Client: The target is ribosome-binding factor A from Bacillota: MNSKRKNRLKQDIKRYLSSIIHNDVKDPRLNEHVSITEVRITEDMKFAKVYISAIGSDKNRKETVEILNKAKGYIRKELSSKLTTRFTPELNFYLDESIENSIRINELLKGLENEKE

The starting design is a 78-residue minibinder: MSEEEKKEIIRLIIQILAIIANHIKDIIDELKKLEELIEEGDEDNEEKEKSIIEFIIFLIESIISLLEIAKSLLKQLL

Modelled complex:
Amino acid sequence: MNSKRKNRLKQDIKRYLSSIIHNDVKDPRLNEHVSITEVRITEDMKFAKVYISAIGSDKNRKETVEILNKAKGYIRKELSSKLTTRFTPELNFYLDESIENSIRINELLKGLENEKE
Amino acid sequence: MSEEEKKEIIRLIIQILAIIANHIKDIIDELKKLEELIEEGDEDNEEKEKSIIEFIIFLIESIISLLEIAKSLLKQLL
């Protein structure tokens, strides 16, 4: 699969998963501000890693990922009805902390530069 | 209000802004897809175009709600 088709598939999966999580996963513990930040698909199209951002405590954010992983079979079934591909990848959900980590790293480096002046 | 409570409010605002940034990226990506479909000019794309527009509107509405929450949290720091 060329990179244009792969990016299009990732974009479609992200859009459909956002709708499924928002409308169809009816767990009252599910954080209402769940956002998908990245979808990584294996080259054979068998597996997709889905990275999630959410608002709240570290405990609540981790619980959100656990809820989604417990529902991943249902979510995959709903996704398969929307995709036109022969295979729907198996899903695994992960907490994305990359934005927060990047900000912390930049703040540390900025502080070191100010001290050298 | 305690220093720790203020820090937690700031962390929540940062989390909100991170989600808004991701929503903005998604809107840009969906608009690029929409432009591509319009350039094709195929009437069979009409339903796909509507789906994209509806998703963009949903993301914008989420951003507005998130910004109101962020503003309310900032007011607690005053």
């Amino acid at each position: 699969m060329n990179s244009k088709r792969k990016n299009r598939l990732k974009q479609d999966i992200k859009r459909y998963l956002s709708s499924i999580i928002h409308n169809d996963v009816k767990d009252p513990r599910l954080n209402e501000h769940v956002s998908i930040t990245e979808v990584r698909i294996t080259e054979d199209m068998k597996f997709a890693k889905v990275y999630i951002s959410a608002i709240g405590s570290d405990k609540n954010r981790k619980e959100t990922v656990e809820i989604l992983n417990k529902a991943k079979g249902y979510i995959r079934k709903e996704l398969s009805s929307k995709l036109t591909t022969r295979f729907t990848p198996e899903l695994n959900f992960y907490l994305d902390e990359s934005i927060e980590n990047s900000i912390r790293i930049n703040e540390l480096l900025k502080g070191l530069e100010n001290e050298k002046e | 209000m305690s220093e720790e409570e203020k820090k937690e409010i700031i962390r929540l605002i940062i989390q909100i802004l991170a989600i808004i940034a991701n929503h903005i990226k998604d809107i840009i990506d969906e608009l690029k897809k929409l432009e591509e479909l319009i350039e094709e000019g195929d009437e069979d794309n009409e339903e796909k175009e509507k789906s994209i527009i509806e998703f963009i509107i949903f993301l914008i509405e989420s951003i507005i709600s998130l910004l109101e929450i962020a503003k309310s949290l900032l007011k607690q720091l005053l």

How does it sit?

Consultant: Two helices face the target. On helix 1, binder Leu12, Ile16 and Ile19 cover the target's Ser53 to Gly56 stretch, while Asp26, Glu30 and Glu36 form salt bridges with target Lys4, Arg8, Lys14 and Arg15. On helix 2, binder Phe55, Phe58 and Leu66 rest against target Arg15, Ser18, His22 and His33. All structures and binding changes here are a model's predictions, not measurements.

Client: What does the first round, Leu12→Tyr in the binder, do?

Consultant: Predicted binding is essentially unchanged. Either side chain lies against Gly56 in a target loop, so the ring finds no new partner. The starting design remains the baseline, the best design so far, on which each replacement is made.

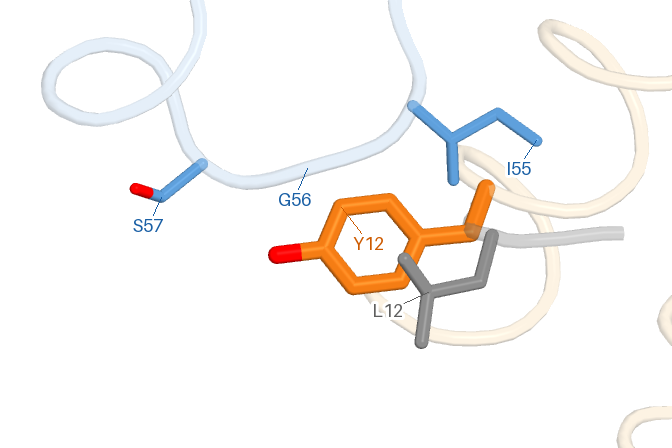
Leu12→Tyr near target Ile55, Gly56 and Ser57, with the old side chain gray, the new one orange and target residues blue. Here and below, any dashes link polar atoms that lie close in one sampled model; only those that persist from model to model count as bonds in the text.

Client: And Ile19→Val with Phe55→Met?

Consultant: The calculation disfavors the pair, so it is dropped. Ile19 lies against target Ser35, Ser53, Ala54 and Ile55, and Phe55 against target Arg15 and Ser18. The variant cannot be placed reliably. Trimming both side chains may cost packing surface, but their effects cannot be separated.

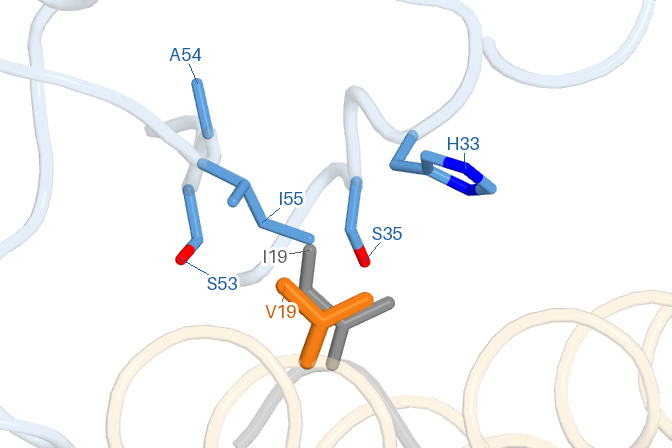
Ile19→Val beside target His33, Ser35 and Ser53 to Ile55.

Client: What about Ser51→Glu on helix 2?

Consultant: The modelled interface improves, and Glu51 joins the baseline. Serine only grazes target Arg15, whereas glutamate hydrogen-bonds to target Tyr16, probably thanks to its longer reach. Binder Glu30 also gains packing against target Gln11.

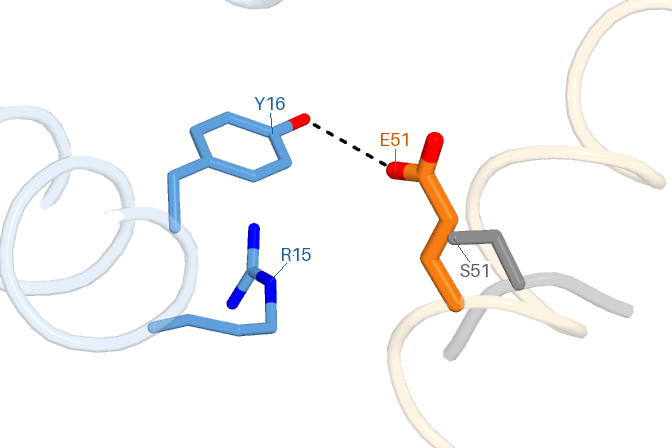
Ser51→Glu with target Arg15 and Tyr16.

Client: How does Leu66→Ala fare?

Consultant: The calculation has no real preference, so leucine stays. In this baseline it contacts target His33 and Ile55, while alanine merely brushes His33. That packing seems dispensable in this design.

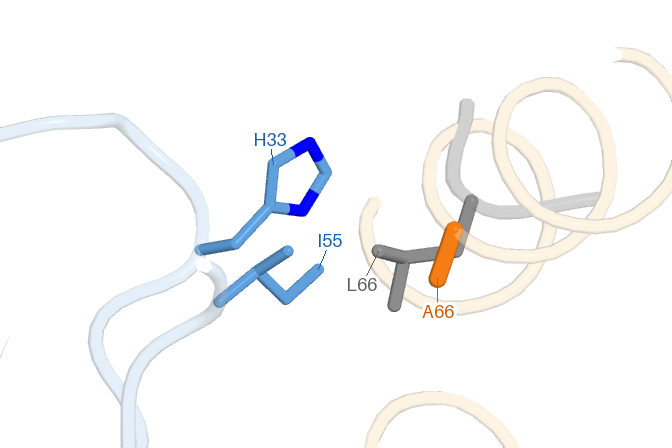
Leu66→Ala with target His33 and Ile55.

Client: Suppose Asp29→Glu comes with Phe55→Lys?

Consultant: Predicted binding is much weaker, and neither is kept. In the baseline, Asp29's backbone hydrogen-bonds to target Gln11, and Phe55 covers target Arg15 and Ser18. The variant has no dependable pose. Lysine would put a positive charge beside that arginine in place of a ring, a plausible penalty, though Glu29 may contribute.

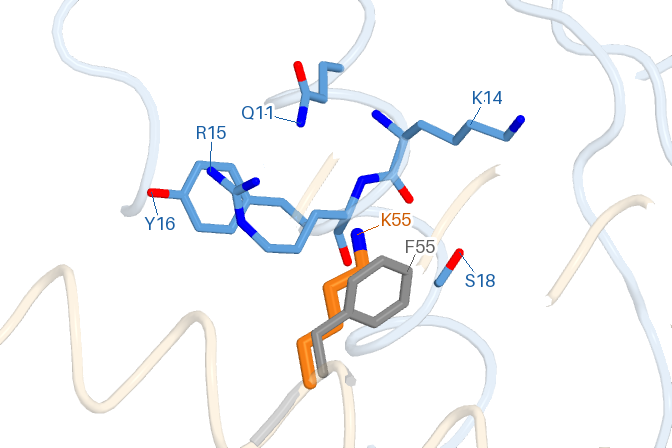
Phe55→Lys, overlaid on the earlier pose, near target Lys14, Arg15 and Ser18.

Client: What happens with Ala18→Leu on helix 1?

Consultant: The modelled interface holds level, and alanine remains. It has no consistent partner in this baseline. Leucine reaches target Ile99, but that extra hydrophobic contact brings no evident benefit.

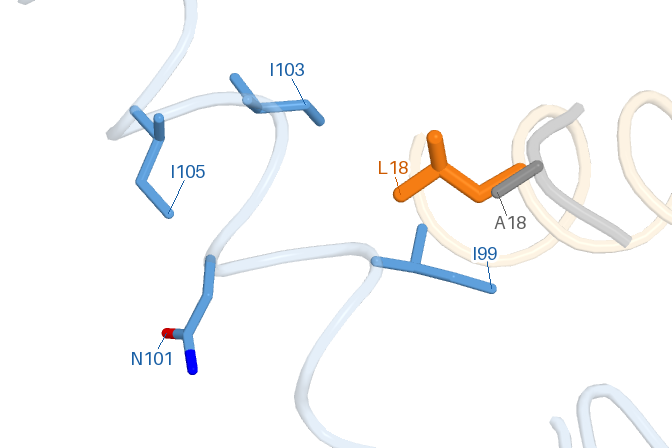
Ala18→Leu near target Ile99, Asn101, Ile103 and Ile105.

Client: And the round combining Lys33→Tyr and Lys48→Val?

Consultant: It is strongly favored by the calculation, and both enter the baseline. Lys33, on helix 1, sits near the like charge of target Arg8. Tyrosine instead lies against target Arg8 and Gln11 and hydrogen-bonds to target Asp12. Lys48, on helix 2, forms a salt bridge with that aspartate but is also close to target Arg15; valine hardly reaches either.

Binder Glu40 gains a salt bridge to target Arg8, while binder Asp26 and Glu30 lose some packing. Reduced repulsion and the new ring contacts are likely reasons for the gain, but neither replacement is tested alone.

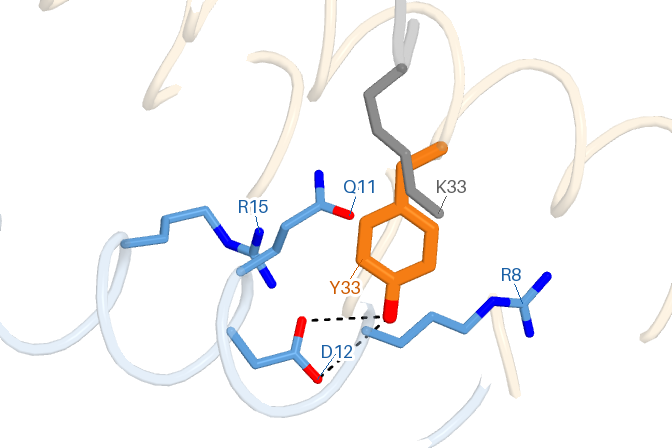
Lys33→Tyr among target Arg8, Gln11, Asp12 and Arg15.

Client: What does Ser62→Ile on helix 2 do?

Consultant: The modelled interface deteriorates, so serine stays. Serine skims target His33, and isoleucine finds no lasting partner. The contacts do not explain the decline.

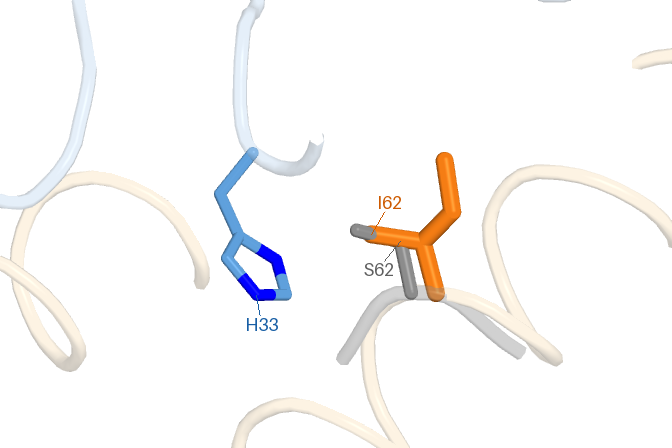
Ser62→Ile near target His33.

Client: How about Leu12→His with Glu40→Tyr?

Consultant: The pair is heavily disfavored by the calculation and set aside. Histidine keeps little of leucine's contact with target Gly56, and tyrosine gives up Glu40's salt bridge to target Arg8 without a steady substitute. Binder Gln15 and Asn22 also lose hydrogen bonds to target Gly56 and Ser35, and binder Ile19 leaves target Ala54. Changing both ends of helix 1's contact face may unsettle it.

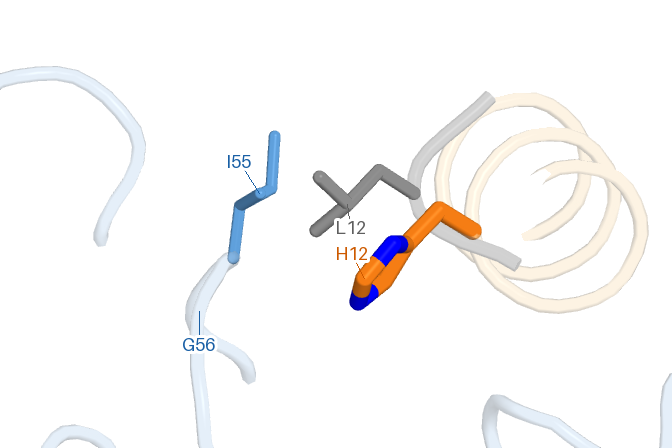
Leu12→His beside target Ile55 and Gly56.

Client: And Glu30→Asp with Glu40→Asn?

Consultant: Predicted binding is far weaker, so both glutamates stay. Glu30 hydrogen-bonds to target Gln11 and pairs with target Arg15; aspartate, one carbon shorter, only grazes Gln11. Neutral Asn40 loses the bridge to target Arg8. Binder Tyr33 also loses its hydrogen bond and Glu51 its packing, though Ile19 and Asp26 regain some contact. Reach and charge may both matter. This round and the previous one both remove Glu40, which is suggestive without isolating it.

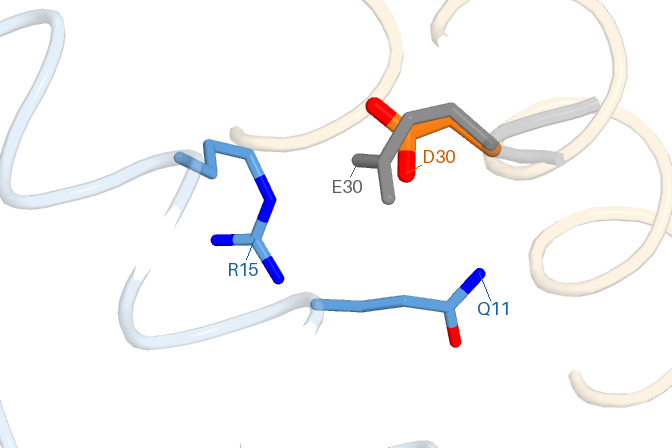
Glu30→Asp with target Gln11 and Arg15.

Client: What comes of Ile19→Phe?

Consultant: Predicted binding is stronger, and Phe19 is carried forward. In the baseline, isoleucine touches target Ser53, Ala54 and Ile55. Phenylalanine gives up Ala54 but adds target His33, Val34 and Ser35. The broader ring appears to span the two neighboring strands and their loops better.

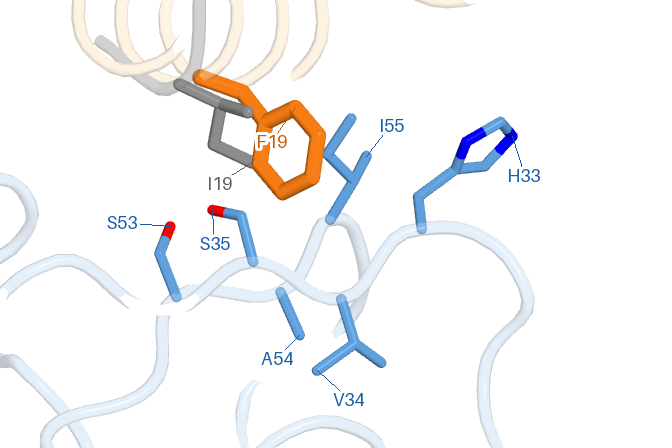
Ile19→Phe against target His33 to Ser35 and Ser53 to Ile55.

Client: What does Leu66→Ala do on this baseline?

Consultant: This time the calculation disfavors it, and leucine is retained. Alanine scarcely reaches target His33 and Ile55, where leucine packs. Binder Phe19 also loses target Ser53, while binder His23 picks up target Ser35. Since Phe19 and Leu66 share two partners, leucine may now help support the ring's arrangement. A replacement tolerated in one design can be costly in another.

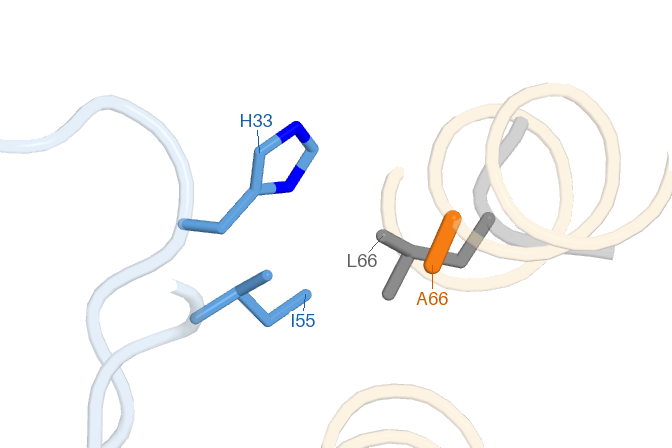
Leu66→Ala beside target His33 and Ile55.

Client: And Asp26→Asn, midway along helix 1?

Consultant: Predicted binding stays about the same, and the baseline stands. The salt bridge with target Lys14 becomes a hydrogen bond, suggesting that a negative charge is not essential here.

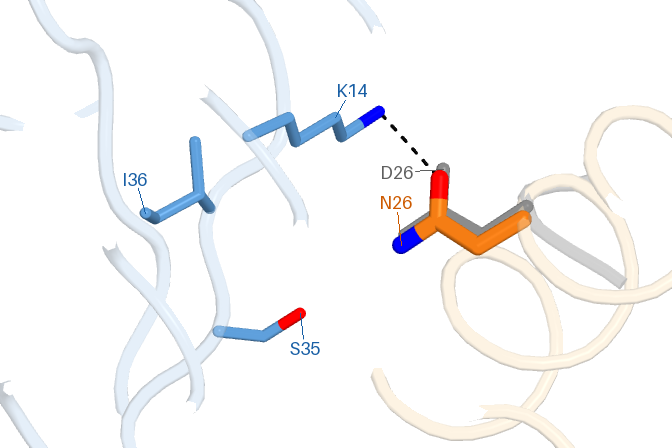
Asp26→Asn near target Lys14, Ser35 and Ile36.

Client: What about Glu36→Asp with Ile69→Leu?

Consultant: The modelled interface neither improves nor deteriorates appreciably, so neither is adopted. The shorter acid loses the salt bridge to target Arg8, and leucine loses Ile69's faint contact from helix 2 to target His33. Neither contact looks decisive.

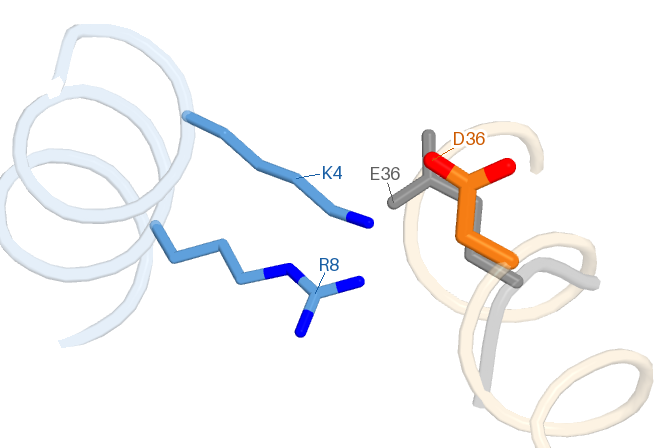
Glu36→Asp with target Lys4 and Arg8.

Client: How does a round of Asp26→Phe and Val48→Lys turn out?

Consultant: The modelled interface improves, and the baseline takes both. Phenylalanine trades the salt bridge with target Lys14 for packing, plausibly along that lysine's hydrocarbon chain. Restored Lys48 again pairs with target Asp12. Binder His23 gains a hydrogen bond to target Ser35, and binder Glu30 settles against target Arg15, while binder Phe19 and Asp29 lose their links to target Ser53 and Gln11. Either replacement could supply the gain, but valine at 48 is evidently not required.

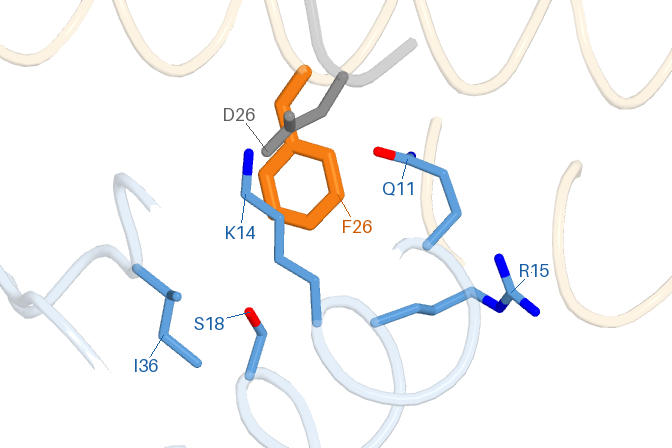
Asp26→Phe among target Gln11, Lys14, Arg15, Ser18 and Ile36.

Client: And Ile16→Thr with Glu36→Asp?

Consultant: There is little change in predicted binding, and the baseline is kept. Threonine still rests on target Ile55, although binder Leu66 loses contact with that residue. Aspartate again falls short of a salt bridge to target Arg8, perhaps tolerably because binder Glu40 also engages it.

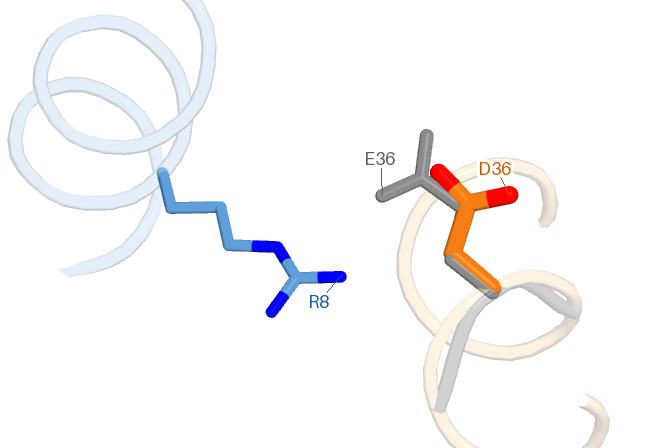
Glu36→Asp near target Arg8, with the old binder overlaid on the new pose.

Client: What about Leu37→Phe with Glu51→Gln?

Consultant: Predicted binding is weaker, so both are discarded. Leu37, on helix 1, brushes target Arg8, whereas phenylalanine has no stable partner. Glutamine loses Glu51's hydrogen bond and packing with target Tyr16, and extra packing by binder Phe19 and Glu30 does not compensate. A carboxylate may accept the tyrosine's hydrogen bond better than an amide, though Phe37 could share the blame.

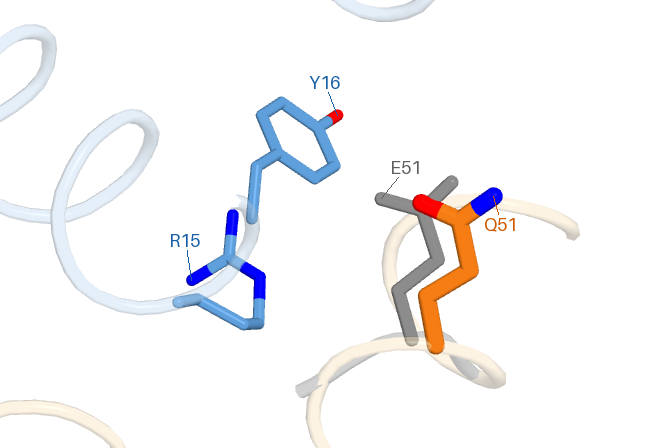
Glu51→Gln with target Arg15 and Tyr16.

Client: Which design comes out best overall?

Consultant: The one carrying Ile19→Phe, Asp26→Phe, Lys33→Tyr and Ser51→Glu, with position 48 back to lysine. Its modelled interface is confident, and its predicted binding is much stronger than the starting design's.

Its sequence is: MSEEEKKEIIRLIIQILAFIANHIKFIIDELKYLEELIEEGDEDNEEKEKEIIEFIIFLIESIISLLEIAKSLLKQLL

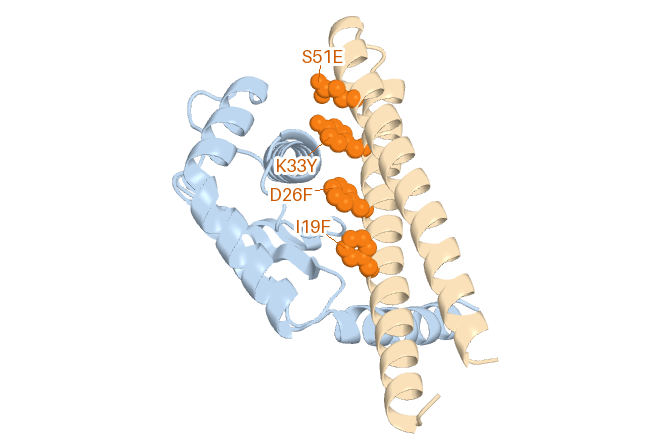
The final complex, with the target pale blue, the binder pale orange and side chains that differ from the start as orange spheres.

Client: So what does this target want from a binder?

Consultant: Along the target's positively charged helix, the predictions favor long acids mixed with aromatic rings. Binder Glu30 pairs with target Arg15, Glu40 with target Lys4 and Arg8, and Glu51 bonds to target Tyr16. Binder Phe26, Tyr33 and Phe55 lie against target Lys14, Arg8 and Arg15 respectively, while binder Tyr33 and Lys48 engage target Asp12.

On the strands and loops around target His33 and Ile55, they favor hydrophobic bulk, supplied by binder Phe19 and Leu66, with binder Asn22 and His23 hydrogen-bonding to target Ser35 alongside. Single replacements support Phe19, Glu51 and, once Phe19 is present, Leu66; the rest depend on paired replacements or contacts alone.

Binder positions 16, 18, 36 and 69 appear tolerant of the replacements tried. The predictions argue against isoleucine at 62, alanine at 66 alongside Phe19, and the combinations that remove Phe55's ring, shorten Glu30, or take the charge from Glu40 or Glu51.